User: The target is an HPt domain-containing protein from Arthrobacter sp. MN05-02, possibly just one domain of it: MSFLVTFTSLLGPRIARIEAAFTDKDREELITALLSLHASSTMAGAQRLQATTTHALAAEPIEDQTPGPLLEQLAAEAREFEDAARAYLQDEGVPTRTPGV

The starting antibody Fv, with each chain numbered sequentially, is: VH: DVQLQESGPSLVKPSQTLSLTCSVTGDSIDNPFLSWIRKFPGNRLEYMGYVLNKGTTRYNPSLKSRISITRDTSKNQYYLDLNSVTTEDTATYYCANVNLEYWGQGTLVTVSA VL: DIVLTQSPATLSVTPGNSVSLSCRASQSVDDELHWYQQKSHESPRLLIKFTSGLESGIPSRFSGSGSGTDFTLSINSVETEDFGMYFCQQSEYFPSTFGGGTKLEIK

Predicted starting complex, target first:
């Protein structure tokens, strides 16, 4: 399975992990979840997701930033990347999964 | 490209503080994270901790309160302090970016009386 | 802490043959399993990120696969420059942890 297919399929779960960490006020888990999305986005070339996670990691205190706007931005950027990746993979003849695991 | 270089003493006496510097070049202001890792004799690697661009840190619980990682953004330098060392802290110390893609050359620190 | 168990500890191979190195995690680390090569007197070199993501500049004879707890690094047609230590690393849980390594040596 290609890295791009796996990365794309895990965007939803990674964003959900960030949301759960905000809900729980779990600073350590929030940093871990943000770093996970940042690192995988860097590898995938998902520049907007990388930049958004970099900005989120710069907040102080990180767990007190308003989660709604951040989560909406991450979801939108993830959808944008998923659509571009799906189009690319269909051109290469690679089966794609339906979004929304 | 990012280049990292560790510097500091190669010999430290037991009970003293081990202090190392990581100098980063070729990095943009947007590379916000640095980690310290050490490799013991016998090829065991241990992740020590990280510091984020704004100063947030996280440390391996195995090091408890002995470790401090700090940064000076004006010099693009990062620092490791490890207090109360013993001979079991003898290792090669590396700094690396948060993705562990770029590693310094490593510096061997021997803790010996 | 998550324990990563690499096997075999040593793997002897004739250049030109293919090999697989195993890394098993004590609990699921999803896809956050990474592979490094380290030669004598050198720093670790990243080969594979996130199970299967080939790092830029790494030869395509290296590939990674697996998920959850069971991961494999494959080297197709081993070359003499490939001999050395190989480590897996997980980043799903803090602290990040490393496997004990597999030594790849000439047979």
């Amino acid at each position: 399975m290609s890295f791009l297919v796996t990365f794309t399929s895990l965007l939803g779960p990674r964003i959900a992990r960030i949301e759960a960490a905000f809900t729980d006020k779990d600073r350590e888990e929030l940093i871990t979840a943000l770093l996970s999305l940042h690192a995988s986005s860097t590898m995938a070339g998902a520049q907007r997701l990388q930049a958004t996670t970099t900005h989120a990691l710069a907040a102080e205190p990180i767990e007190d930033q308003t989660p709604g706007p951040l989560l909406e931005q991450l979801a939108a950027e993830a959808r944008e990347f998923e659509d571009a990746a799906r189009a690319y993979l269909q051109d290469e003849g690679v089966p794609t999964r339906t979004p929304g695991v | 490209d990012v280049q990292l270089q560790e510097s500091g003493p190669s010999l430290v006496k037991p009970s003293q503080t081990l202090s190392l510097t990581c100098s980063v070049t070729g990095d943009s202001i947007d590379n916000p994270f640095l980690s310290w890792i050490r490799k013991f004799p016998g090829n065991r690697l241990e992740y020590m901790g990280y510091v984020l661009n704004k100063g947030t840190t996280r440390y391996n619980p195995s090091l408890k309160s002995r470790i401090s990682i700090t940064r000076d953004t004006s010099k693009n330098q990062y620092y490791l302090d490890l207090n109360s060392v013993t001979t079991e802290d003898t290792a090669t110390y590396y700094c690396a970016n948060v993705n562990l893609e770029y590693w310094g050359q490593g510096t061997l620190v021997t803790v010996s009386a | 802490d998550i324990v990563l168990t690499q096997s075999p500890a040593t793997l002897s191979v004739t250049p030109g043959n293919s090999v697989s190195l195993s890394c098993r995690a004590s609990q699921s680390v999803d896809d956050e399993l990474h592979w490094y090569q380290q030669k004598s007197h050198e720093s670790p070199r990243l080969l594979i990120k996130f199970t299967s993501g080939l790092e830029s500049g790494i030869p395509s004879r290296f590939s990674g696969s697996g998920s959850g707890t069971d991961f494999t690094l494959s080297i197709n047609s081993v070359e003499t420059e490939d001999f050395g230590m190989y480590f897996c690393q997980q980043s799903e849980y803090f602290p990040s942890t490393f496997g004990g390594g597999t030594k790849l040596e000439i047979k």

What does the site look like?

Expert: It is mostly helical. Heavy-chain F33, Y50 and V98 gather around the target's hydrophobic L35, while heavy-chain R58 pairs with E28. Light-chain D31, E32 and E92 face the target's R14 and R17. All structures and binding effects here are computed, and none has been tested by experiment.

User: What does light-chain E92W do?

Expert: It is predicted to be neutral. The glutamate's salt bridge to target R17 gives way to a tryptophan lying against that arginine, and the backbone hydrogen bond survives. The new packing may offset the lost charge pair. The parent sequence stays as it is.

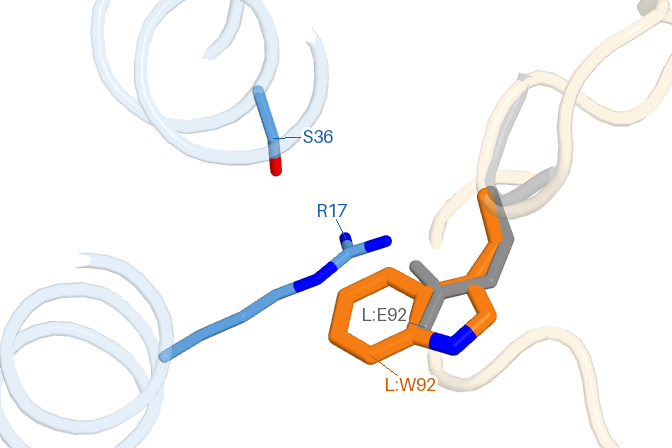
Light-chain E92W beside target R17 and S36, with the old side chain gray, the new one orange and target residues blue. The close-ups each come from a single predicted structure, whose polar contacts are dashed; only those that persist from model to model count as bonds in the text.

User: How about heavy-chain L52W + light-chain F94V?

Expert: This mutant ranks far worse and is dropped. Heavy-chain L52 only grazes target I31, L35 and L57, and light-chain F94 has no consistent target contact. The mutant cannot be placed reliably on the target. Tryptophan may crowd the interface, or valine may remove internal support, but the effects cannot be separated.

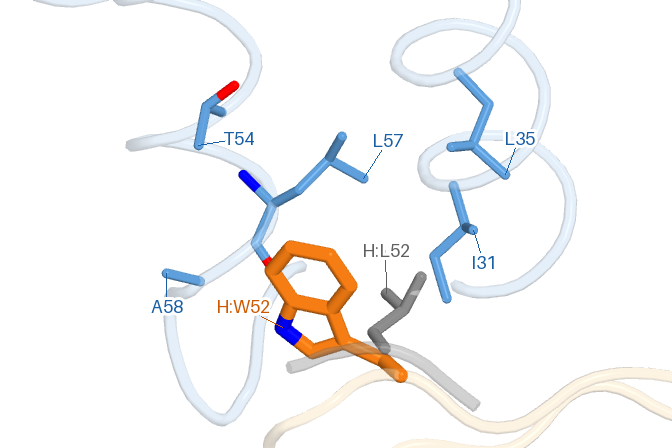
Heavy-chain L52W near target I31, L35 and L57.

User: And heavy-chain F33K + R58Q?

Expert: The calculation strongly disfavors the pair, so it is discarded. In the parent sequence, F33 rests against target L35, H38 and L57, while R58 forms a salt bridge with E28 and hydrogen bonds to its backbone and to T32. The mutant's binding geometry is uncertain. A charge beside leucines and the loss of the arginine are both plausible causes.

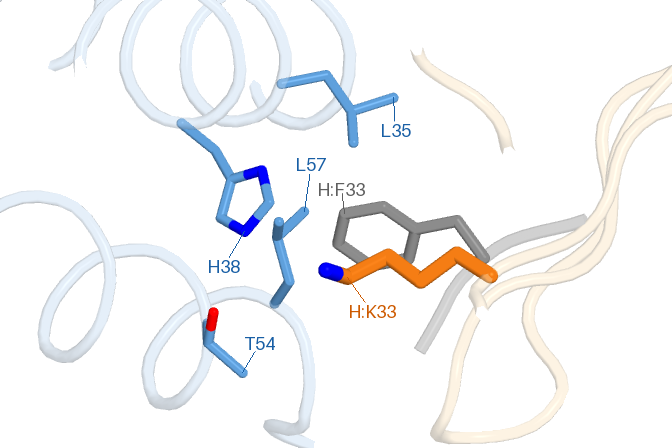
Heavy-chain F33K, laid onto the earlier design's pose, near target L35, H38 and L57.

User: What happens with heavy-chain T56E + light-chain E32W?

Expert: Predicted affinity is much lower, and neither change is kept. Heavy-chain T56 originally hydrogen-bonds to target E60, and light-chain E32 engages R14 and S36. No dependable model of the mutant complex emerges. One change may set acid against acid, and the other replaces a charge pair with bulk; either could be responsible.

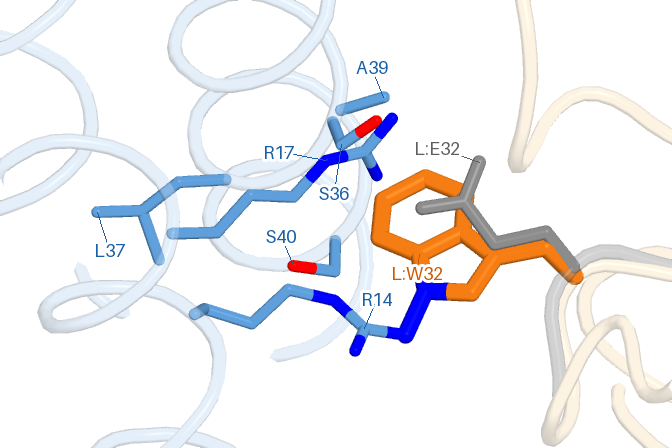
Light-chain E32W near target R14, R17 and S36.

User: What about light-chain S52T + E92R?

Expert: This mutant ranks far better and becomes the parent sequence. Position 52 skims the target's first residues, M1 to F3, with either side chain. R92 keeps the backbone hydrogen bond to target R17 and lies against it despite their like charges. Meanwhile, light-chain E32 switches its salt bridge from R14 to R17. That rearrangement may suit the site better, though neither change can be credited alone.

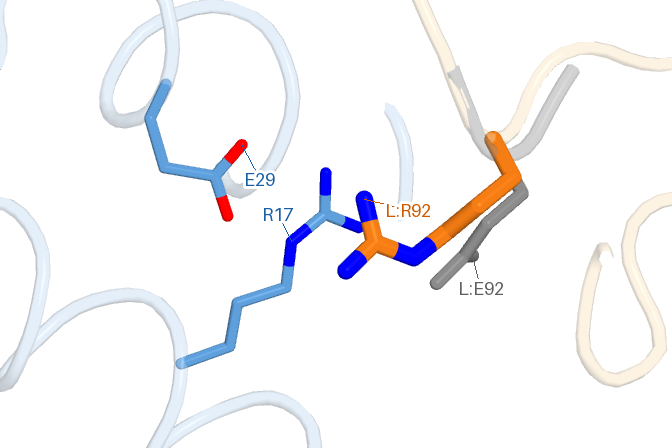
Light-chain E92R with target R17 and E29.

User: How does light-chain S91Q fare?

Expert: It is expected to reduce affinity, so serine stays. Serine sits at the fringe of target T32 and S36, whereas glutamine brushes only T32. Light-chain D31 also loses its contact with target L10, suggesting that the longer side chain disturbs the neighboring loop.

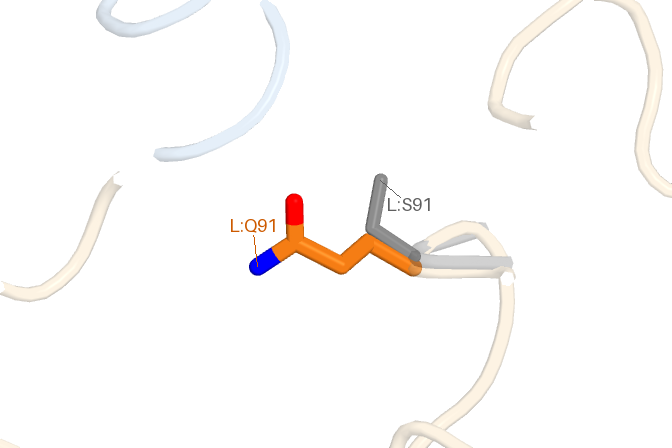
Light-chain S91Q, with no target residue close enough to be drawn.

User: And heavy-chain L52I?

Expert: It ranks about the same, and leucine is retained. Both isomers make only glancing contact with target I31 and L57. Contact with target A58 passes from heavy-chain K54 to N53, apparently an even trade.

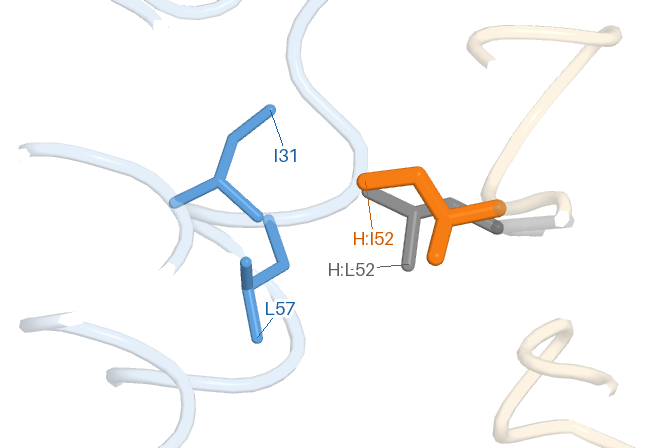
Heavy-chain L52I near target I31 and L57.

User: What does light-chain E32Q do?

Expert: Predicted affinity is lower, so E32 remains. Glutamine still hydrogen-bonds to target S36, but the salt bridge to R17 becomes just a hydrogen bond. Since the two side chains are similar in shape, the negative charge probably matters here.

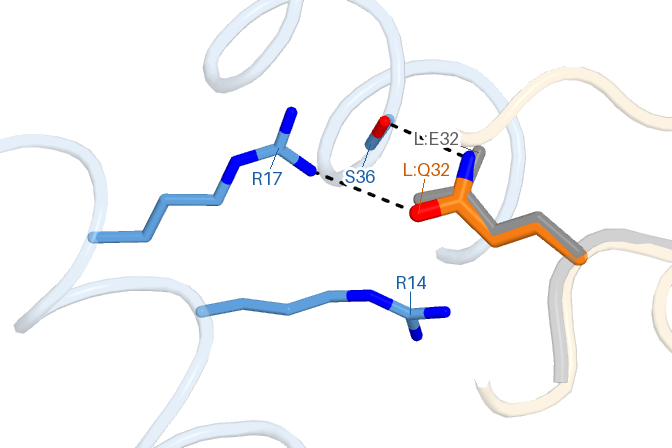
Light-chain E32Q near target R14, R17 and S36.

User: What about heavy-chain F33N?

Expert: The change is predicted to be neutral and is not adopted. Phenylalanine leans on target L35 and L57, while asparagine hardly reaches L35. Heavy-chain Y50 also loses its hold on I31 and L35. The contacts do not explain why this costs so little, but the ring appears dispensable in this parent sequence.

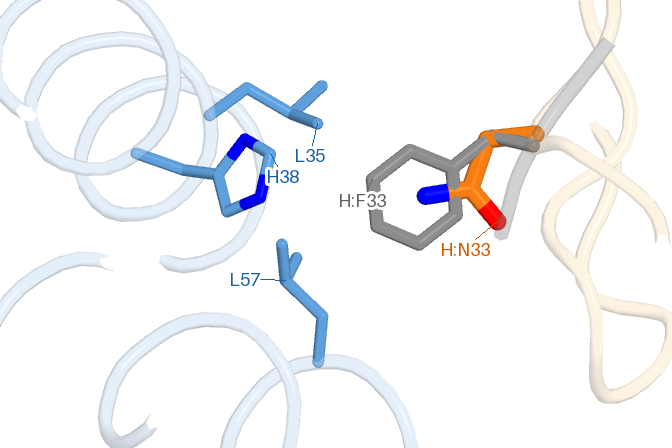
Heavy-chain F33N near target L35, H38 and L57.

User: How does heavy-chain G55E turn out?

Expert: The calculation favors it, making it the new parent sequence. Glycine has no lasting target contact. Glutamate lies against target E60, despite the shared charge, and gains a backbone hydrogen bond to R27. Nearby, heavy-chain L52 settles against L57, N53 hydrogen-bonds to the L57 backbone, F33 trades L35 for T54, and K54 leaves A58. The benefit may come from this reseating of CDR-H2 more than from the charge.

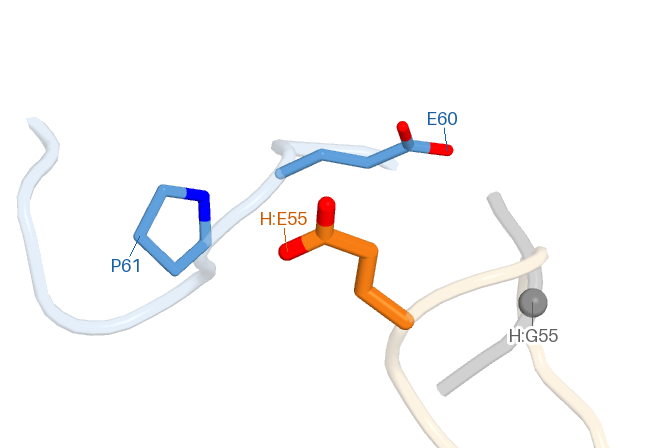
Heavy-chain G55E near target E60 and P61, with the old binder laid onto the new pose.

User: And heavy-chain D30E?

Expert: Predicted affinity is essentially unchanged, so aspartate stays. It only just reaches target Q50 and T54, and glutamate makes no stable contact. There seems to be little to lose at this edge.

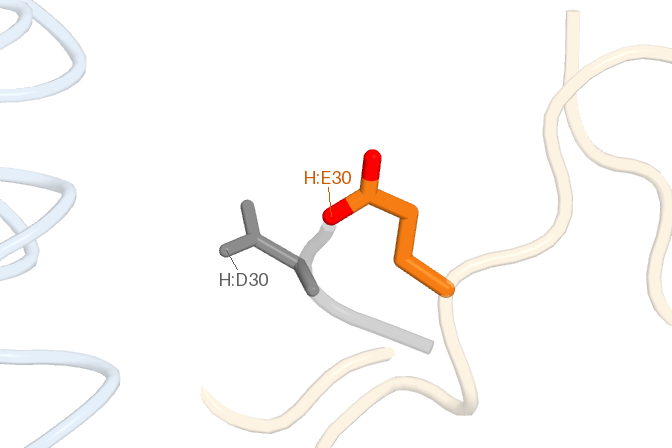
Heavy-chain D30E, with the old binder laid onto the new pose and no target residue close enough to be drawn.

User: What about heavy-chain N99D?

Expert: It ranks level with the parent sequence, which stands. Like asparagine, aspartate hydrogen-bonds to target H38 and sits against A39. The added charge brings no evident advantage.

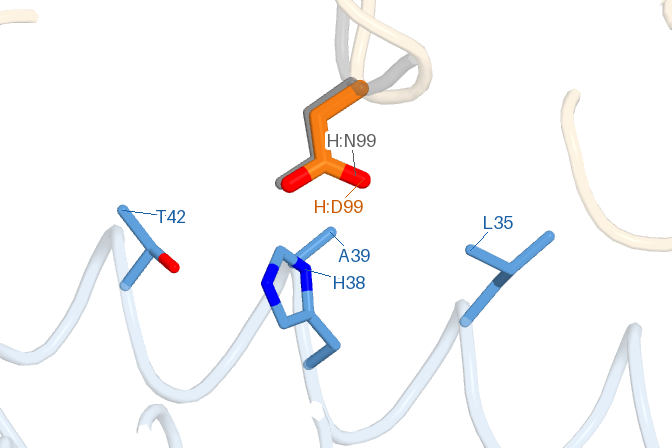
Heavy-chain N99D near target H38 and A39.

User: What does heavy-chain D30H do?

Expert: It is predicted to be neutral and is left out. In place of aspartate's faint contacts, H30 makes a backbone hydrogen bond with target Q50, and heavy-chain P32 meets T54. These peripheral additions seem to count for little.

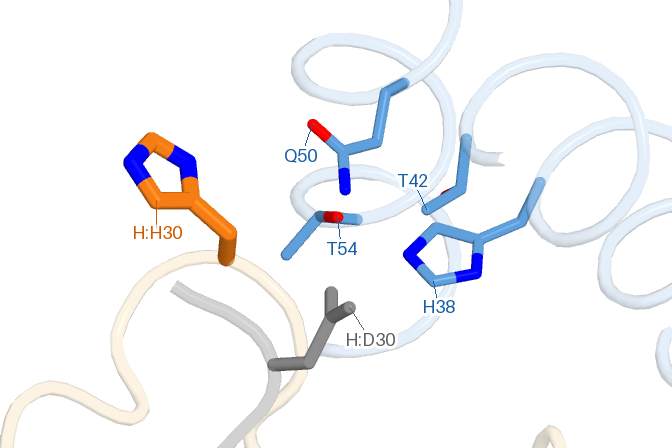
Heavy-chain D30H near target Q50 and T54.

User: And light-chain E55N?

Expert: No real shift in affinity is expected, and glutamate is kept. Either residue merely brushes target M43, so the charge probably contributes little.

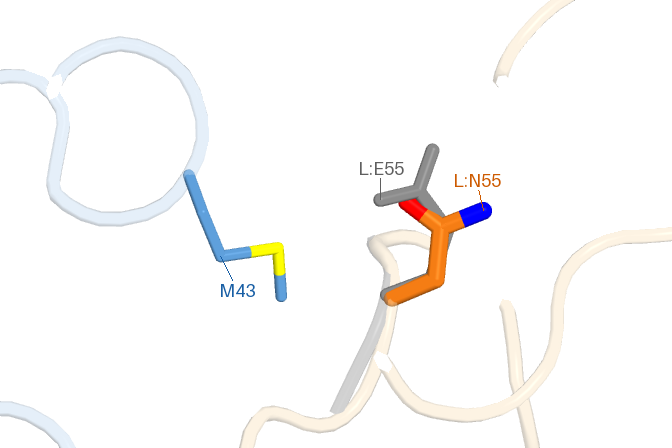
Light-chain E55N near target M43.

User: How about heavy-chain N99S?

Expert: This mutant ranks about the same, so asparagine stays. The shorter serine gives up the hydrogen bond to target H38 and most contact with A39, suggesting that those interactions add little overall.

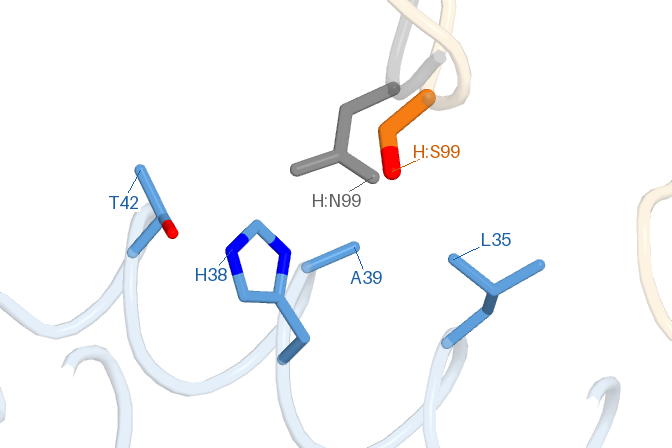
Heavy-chain N99S near target H38 and A39.

User: Which design ranks best overall?

Expert: The one carrying heavy-chain G55E and light-chain S52T + E92R: VH: DVQLQESGPSLVKPSQTLSLTCSVTGDSIDNPFLSWIRKFPGNRLEYMGYVLNKETTRYNPSLKSRISITRDTSKNQYYLDLNSVTTEDTATYYCANVNLEYWGQGTLVTVSA VL: DIVLTQSPATLSVTPGNSVSLSCRASQSVDDELHWYQQKSHESPRLLIKFTTGLESGIPSRFSGSGSGTDFTLSINSVETEDFGMYFCQQSRYFPSTFGGGTKLEIK

It ranks far better than the start, and its interface is modeled with confidence. In this complex, light-chain R92 also forms a salt bridge with target E29.

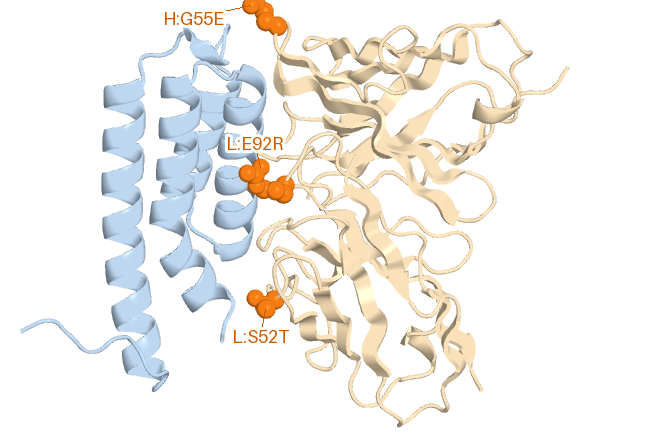
The whole final complex, with the target pale blue, the binder pale orange and side chains that differ from the start as orange spheres.

User: What does this target want from a binder?

Expert: The predictions favor an acid at light-chain 32, facing target R17 and S36, and a small serine over glutamine at light-chain 91. They favor light-chain R92 together with T52, and glutamate over glycine at heavy-chain 55. Like charges nearby are therefore no reason in themselves to reject a change.

The modeled interface also rests on heavy-chain R58 pairing with target E28, light-chain D31 pairing with R14, and hydrophobic cover: heavy-chain Y50, L52 and V98 over I31, L35 and L57, and light-chain F50 over F3 and A39. These contributions are not isolated by any mutant. Heavy-chain 30 and 99 and light-chain 55 tolerate the changes tried, as heavy-chain 33 tolerates asparagine.

The calculation argues against neutralizing light-chain E32 or lengthening light-chain S91 to glutamine. It argues most strongly against heavy-chain F33K + R58Q and the two pairs that introduce tryptophan at heavy-chain 52 or light-chain 32, although the blame within each pair is unresolved.